Design review of a nanobody against a Geoalkalibacter HPt domain-containing protein

Target sequence, possibly one domain of the full protein: MSSNTLPPPVDLTDLIEDLGSQKSVISSLIEQFNIDCPRYVRTLNEAICQKDGAKIEKTAHSMKSLLGIFQALQAYALAEEVEQRGRENKFEGIDALAVELNQEVERVQTYLARF

Starting nanobody (VHH) sequence: QVQLQESGGGLVQAGGSLRLSCAASGSILIIIAAGWYRQAPGKEREFVAGIILRGVTDYADSVKGRFTISRDNAKNTVYLQMNSLKPEDTAVYYCAVSLTFRGADGITTEEGYDYWGQGTQVTVSS

Modelled complex:
Amino acid sequence: MSSNTLPPPVDLTDLIEDLGSQKSVISSLIEQFNIDCPRYVRTLNEAICQKDGAKIEKTAHSMKSLLGIFQALQAYALAEEVEQRGRENKFEGIDALAVELNQEVERVQTYLARF
Amino acid sequence: QVQLQESGGGLVQAGGSLRLSCAASGSILIIIAAGWYRQAPGKEREFVAGIILRGVTDYADSVKGRFTISRDNAKNTVYLQMNSLKPEDTAVYYCAVSLTFRGADGITTEEGYDYWGQGTQVTVSS
């Protein structure tokens, strides 16, 4: 049973260094993430259901871009694996991978809500 | 209120390299997104490369592996390193920036950018 020792889902070091005195800009980035990520998760789930590899790849690529803003490395790595499987049309186990990705994205959203 | 000045264009032989620079000046808090576009004579302007903040990048398929976009926030400057140049890369290259975030897909559309430079000519001879 894991507890409070999980690593943080994001690393805001570079973002704060670059934008630290501009808190409204950081807030707008977080707000846009919260708007876009649920939409991408829905699009990804639909594409997986349809076994549309190109749409899986494209959607996962967009998710990586958003996750990269916050250096959400664990979620980013999951999205990268989903992207690769979409590119290769390899759908075995992709539902479970998408569940892991969605769980990690939720960790990111919960963490960012504290800011 | 933001002015962009491209530099680094010129004439180069096929297989050569150029580094384009885009210096931003004016009322700038932070450049959120920057991109490079190009327009050959008689063609529509097309996306080449884009960058969101420090390291989220995207590239047109025709330039992947040959071109690299980067930025220096301290100088408010955006760069395009162009290697292995081909005659097909001949165009006027335009720098574009946005001071707001318009989603992950916004860097590949012209409407995602508020400010544009005047362009710099790149000519690649055979």

The site was mostly helical. It combined an acidic patch (target D14, E17 and D18) with a hydrophobic surface (L15, L19, V25, L29, L66 and I69) and polar residues including Q32, D36, Y40, H61, S62 and S65. All structures and binding effects here were computed, not measured. Numbering is sequential along each chain and follows no antibody scheme.

In the starting binder, I30 of CDR1 lay against target L19. In CDR2, I52 and L53 met target I69, V56 covered target S65 and G68, and R54 formed salt bridges with target D14 and D18. In CDR3, F101 contacted target L29, Q32, L66 and I69, A104 sat against target S62 and L66, and D105 hydrogen-bonded to target S62.

The first candidate, L53V, was predicted to bind worse than the starting design. Leucine had rested on target I69, and valine is one carbon smaller. The variant could not be placed reliably on the target, so no particular contact explained the loss.

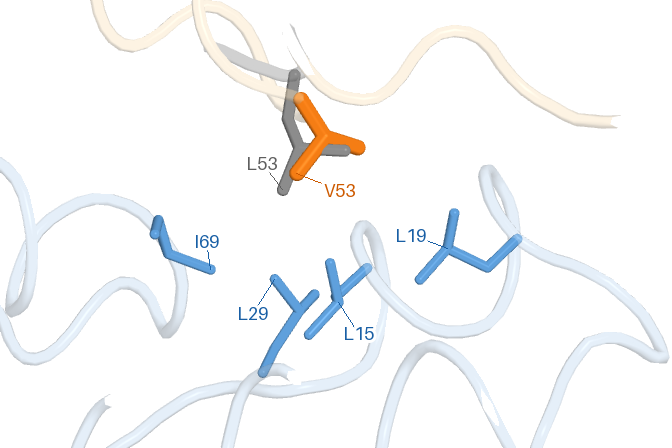
L53V near target L15, L19, L29 and I69, with the old side chain gray, the new one orange and target residues blue. The close-ups each come from a single predicted structure, whose polar contacts are dashed; some don't hold up in repeat predictions, and the text doesn't count them.

Predicted binding after F101Y was also reduced, and the starting design remained the running best. Tyrosine added a hydroxyl to a ring that had sat among target L29, Q32, L66 and I69. Burying that polar group may have been costly, but there was no dependable model of the complex to check this against.

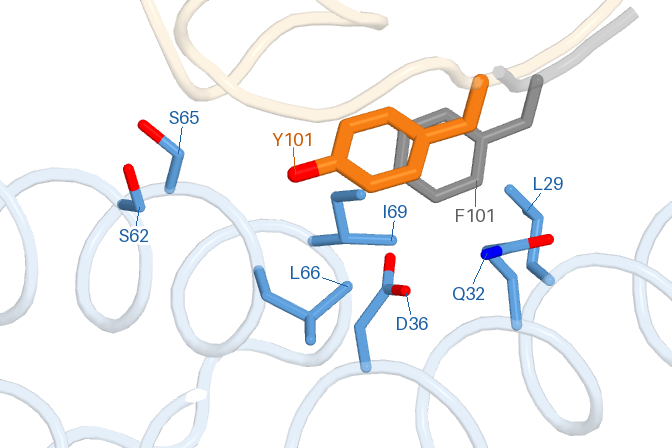
F101Y with target L29, Q32, L66 and I69.

Next came G55R, which greatly helped predicted binding. This CDR2 glycine had made no lasting contact, whereas arginine formed a salt bridge with target D14. A second positive charge beside binder R54 probably complemented the acidic patch. This candidate became the running best.

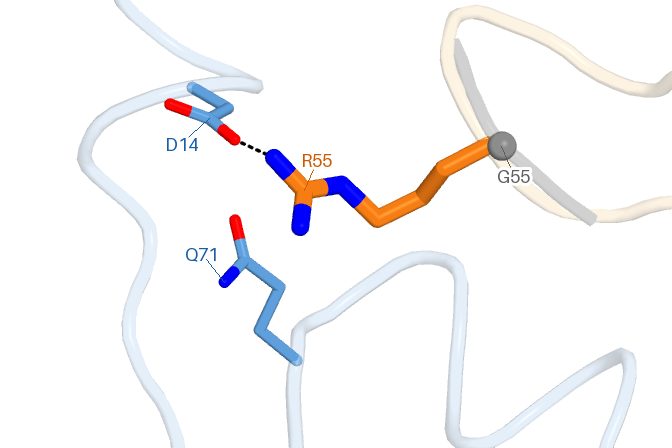
G55R with target D14 and Q71.

I30R/R54Q against the running best gave the predicted advantage to the running best. R30 kept the contact with target L19 and added a salt bridge to target D18 and a hydrogen bond to its backbone, while binder N73 also bonded to D18. However, Q54 only grazed D18, where R54 had paired with target D14, E17 and D18. The charge at position 30 apparently could not replace the one removed from 54.

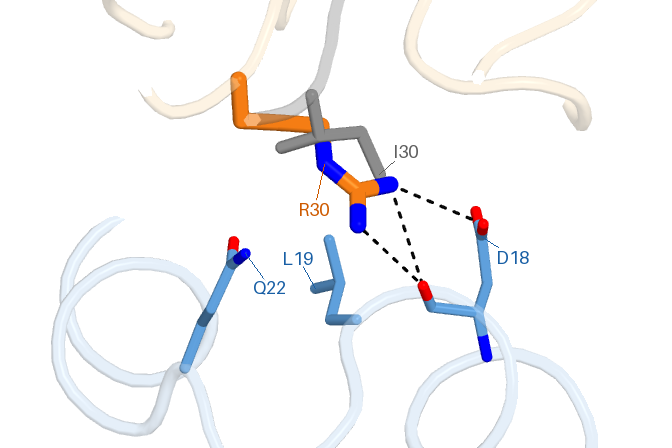
I30R with target D18, L19 and Q22.

For the R54H/F101E variant, computed binding was far worse. H54 retained only a marginal contact with target D18, and E101 kept only target L66 of the phenylalanine's partners. The binder shifted, taking its V56 off target S65 and I69 and its D58 off target H61. Losing salt bridges and putting a carboxylate against a hydrophobic surface could both have contributed.

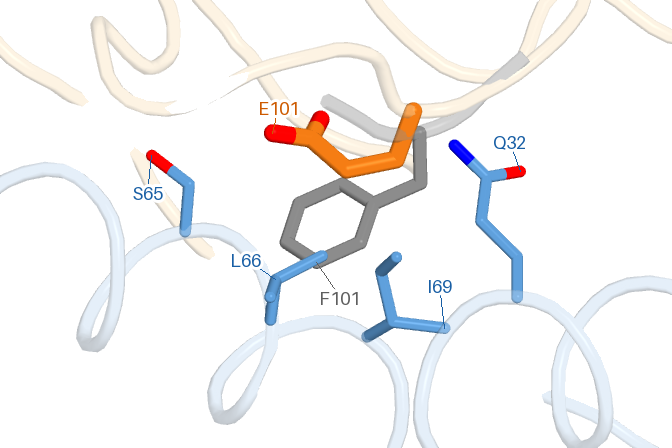
F101E with target Q32, S65, L66 and I69, the old binder superimposed on the new pose.

Modelled binding after I32F/A104T was reduced. In CDR1, F32 rested against target V25, which isoleucine had only brushed. In CDR3, T104 contacted target S65 and L66 instead of S62 and L66, and binder F101 lost its contact with L66. The added bulk may have disturbed F101, though neither substitution was tested alone.

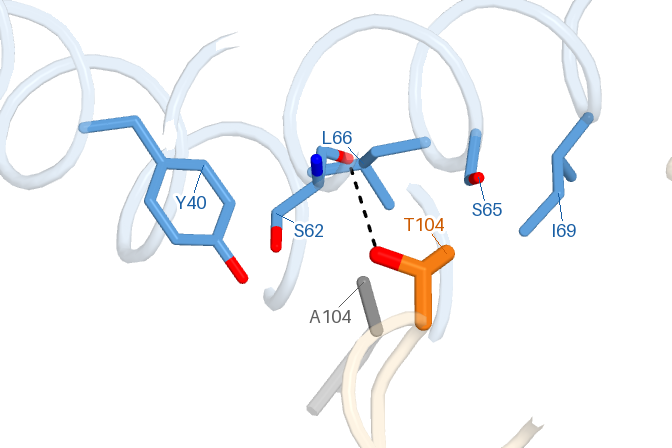
A104T with target Y40, S62, S65, L66 and I69.

The next candidate, I30Y/L53V, helped predicted binding and was carried forward. Y30 lay across target D18 as well as L19, while V53 contacted target L15 and I69 where leucine had met L19 and I69. The broad ring may have covered L19 while valine fitted beside it. L53V alone had fared worse in the starting design, so either its effect depended on its neighbours or the tyrosine outweighed its cost.

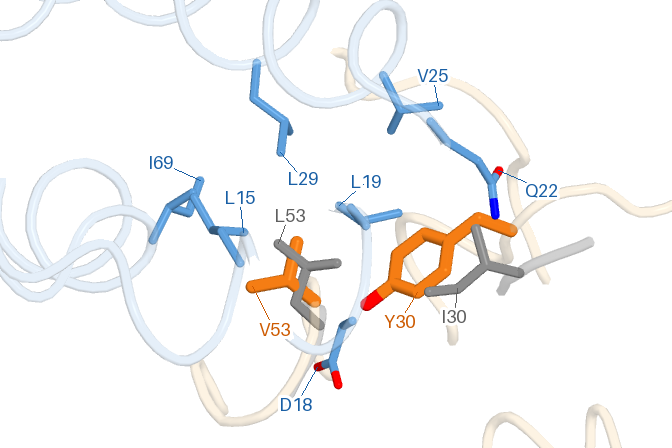
L53V and I30Y with target L15, D18, L19 and I69.

I107L against the running best was a predicted tie and was not kept. Neither side chain at this CDR3 position engaged the target consistently, which probably left the change in branching little to affect.

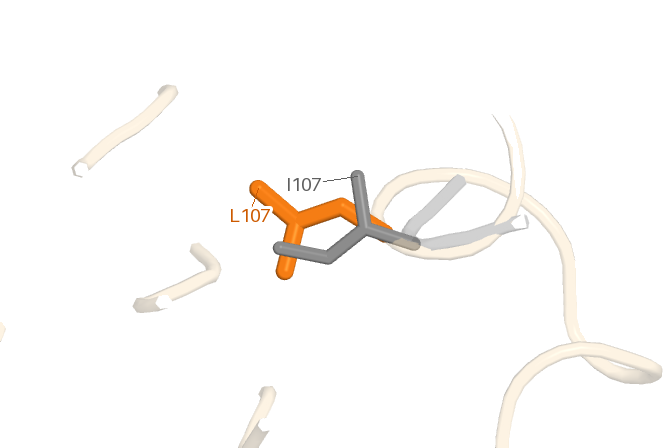
I107L, with no target residue near enough to draw.

The T108F variant was predicted to bind about as well as the running best, which stayed in place. Threonine had made no stable contact from CDR3, and phenylalanine only skimmed target S65. Elsewhere, binder R55 gained contacts with target D14 and Q71, and the A104 backbone bonded to target D36, but A104 and D105 both left target S62. These changes may have cancelled out.

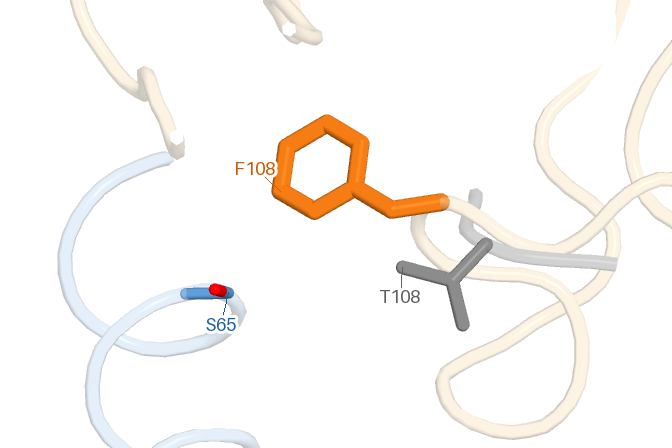
T108F with target S65.

Computed binding after L29G/A104G/T108F was essentially unchanged, and the set was not adopted. Binder position 29 in CDR1 stayed at the fringe of target Q22, and F108 brushed target S65. G104 exchanged alanine's packing for a backbone hydrogen bond to target Y40. Binder I107 reached target L66, while D105 lost its bonds to target Y40 and S62, in what looked like an even trade.

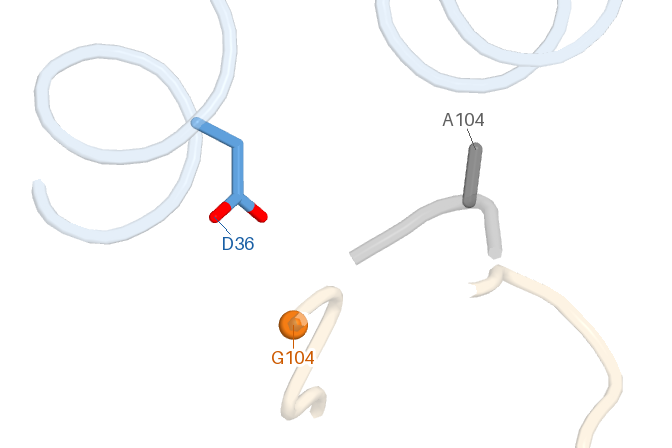
A104G with target D36, the old binder superimposed on the new pose.

Then came R102H, which made no appreciable difference to predicted binding and was set aside. This CDR3 arginine had only grazed target Q32, and histidine found no regular partner, so the charge seemed to contribute little.

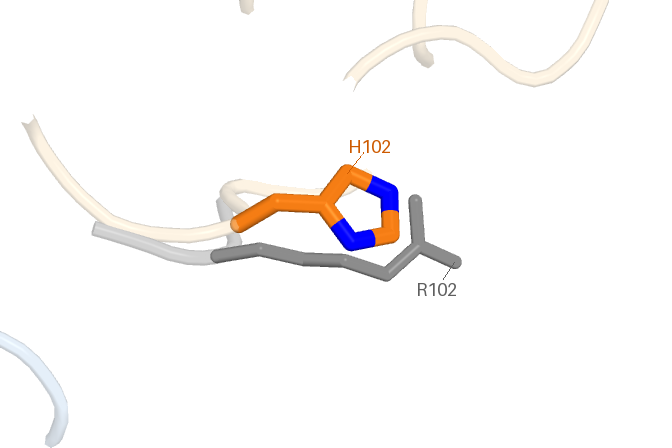
R102H, with no target residue near enough to draw.

L29R/Y30S/V53L against the running best left the predicted advantage with the running best. R29 remained peripheral, near target Q22. S30 hydrogen-bonded to Q22 but gave up the ring's contacts with target D18 and L19, and L53 kept target I69 but not L15. One hydrogen bond probably did not repay the lost packing.

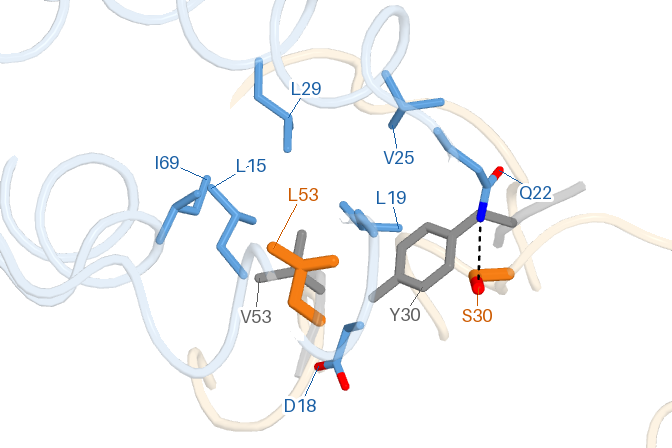
V53L and Y30S with target L15, D18, L19, Q22 and I69.

For the Y30L/R54K variant, modelled binding was far worse. L30 held target L19 but not D18, and K54 lay against target D18 without any of arginine's salt bridges. Binder V53 also came away from target L15 and I69. Although the charge was conserved, the pair appeared to weaken both the ionic and the hydrophobic parts of the interface.

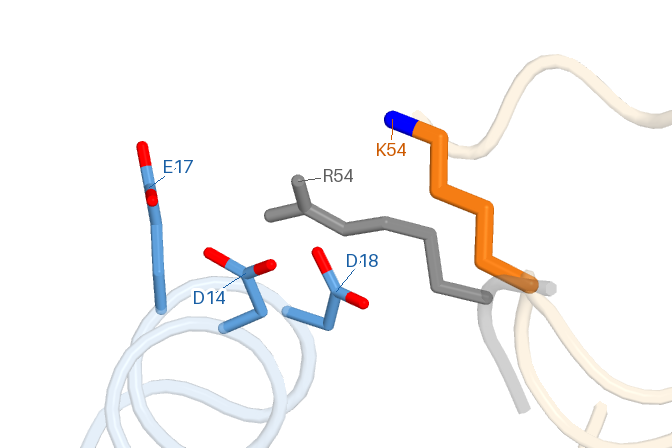
R54K with target D14, E17 and D18.

Predicted binding after R55N/A104Y was reduced. Y104 contacted target Q32, D36, L66 and I69 and hydrogen-bonded to the backbone of target L29, while its own backbone bonded to D36. N55, however, lost the salt bridge to target D14 and scarcely reached target G68 and Q71. That loss may have outweighed the new contacts, or the tyrosine may have carried a cost of its own.

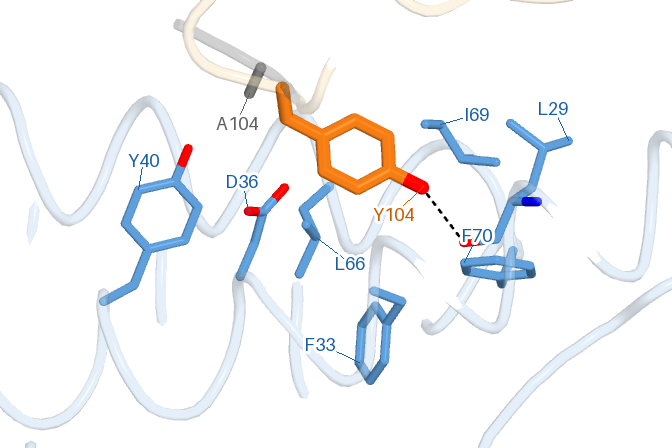
A104Y with target L29, D36, Y40, L66 and I69.

The next candidate, R102H/A104G/T108F, helped computed binding and became the running best. G104 gave up packing against target S62 and L66 for backbone hydrogen bonds to both target D36 and Y40. Binder I107 settled on target L66, and D105 lost its bonds to target Y40 and S62. H102 and F108 made only glancing contacts with target Q32 and S65, respectively.

Glycine may have let the loop bring its backbone closer to the target. Yet A104G/T108F had tied when combined with L29G, without the D36 bond, and R102H and T108F had each tied alone. The gain could therefore be credited only to the combination.

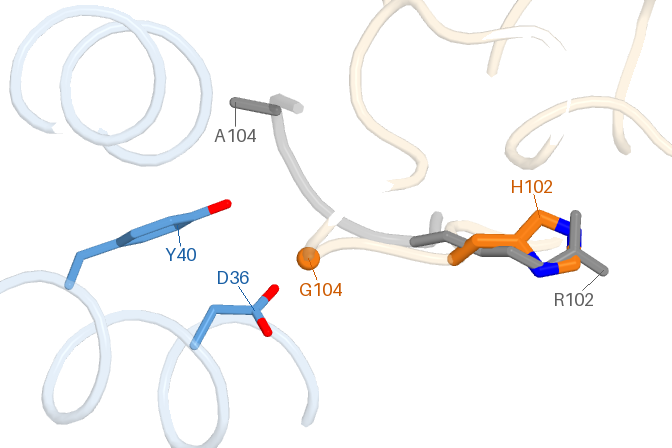
A104G and R102H with target D36 and Y40, the old binder superimposed on the new pose.

R54K against the running best came out worse in predicted binding. Lysine touched target D14 and D18 but kept a salt bridge only with E17, and new hydrogen bonds from binder Y30 and N73 to target D18 did not make up the difference. This single substitution suggested that arginine's broad guanidinium group spanned the carboxylates in a way lysine's amine could not.

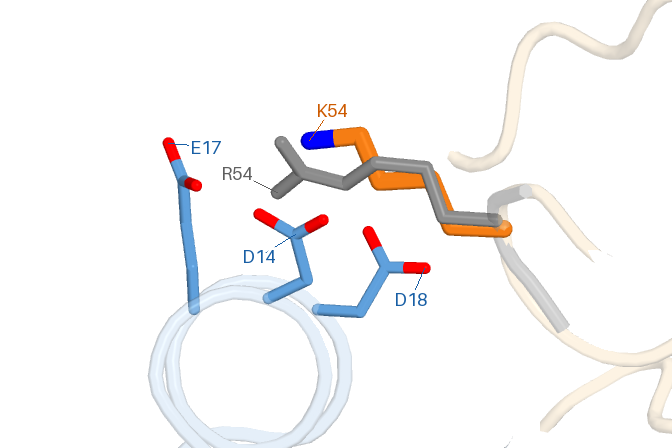
R54K beside target D14, E17 and D18.

For the Y30T/R54S/D58M variant, predicted binding was far worse. S54 left the acidic patch and hydrogen-bonded to target G68, I69 and Q71. T30 kept target L19 and bonded to Q22 but lost D18, and M58 replaced a CDR2 hydrogen bond to target H61 with packing. The binder shifted, and although its R55 gained a salt bridge to target D18, V53 and V56 both lost target I69. Removing R54 was a likely contributor, but its share could not be separated.

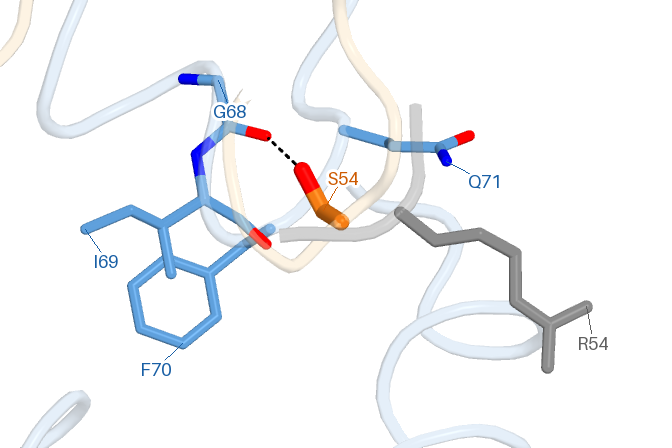
R54S with target G68, I69, F70 and Q71, the old binder superimposed on the new pose.

The best design overall was I30Y/L53V/G55R/R102H/A104G/T108F. It was predicted to bind far better than the start, and its interface was modelled with confidence.

Final sequence: QVQLQESGGGLVQAGGSLRLSCAASGSILYIIAAGWYRQAPGKEREFVAGIIVRRVTDYADSVKGRFTISRDNAKNTVYLQMNSLKPEDTAVYYCAVSLTFHGGDGIFTEEGYDYWGQGTQVTVSS

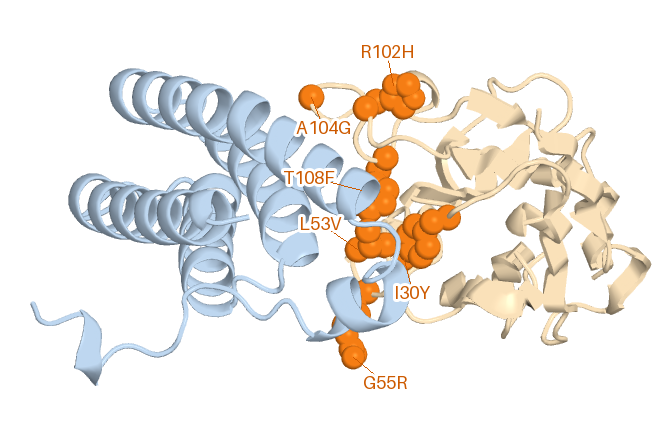
The whole final complex, with the target pale blue, the binder pale orange and side chains that differ from the start as orange spheres.

The predictions favored arginines at binder positions 54 and 55, facing target D14, E17 and D18. G55R was the only substitution to improve predicted binding alone, and every candidate that replaced either arginine fared worse. Over the hydrophobic surface, they favored binder Y30 together with V53, nonpolar side chains at I32, I52 and V56, and phenylalanine at 101. Binder D58 supplied a hydrogen bond to target H61. In CDR3, the preferred arrangement combined G104 with H102 and F108, with the glycine backbone bonded to target D36 and Y40 and binder I107 against target L66.

The predictions argued against replacing R54, even with lysine, and against polar or charged groups at 101. Smaller replacements for Y30 also looked unfavorable, though they were tested only alongside other substitutions. Single substitutions at 102, 107 and 108 changed little, and new contacts elsewhere never rescued a candidate that had given up an arginine at the acidic patch.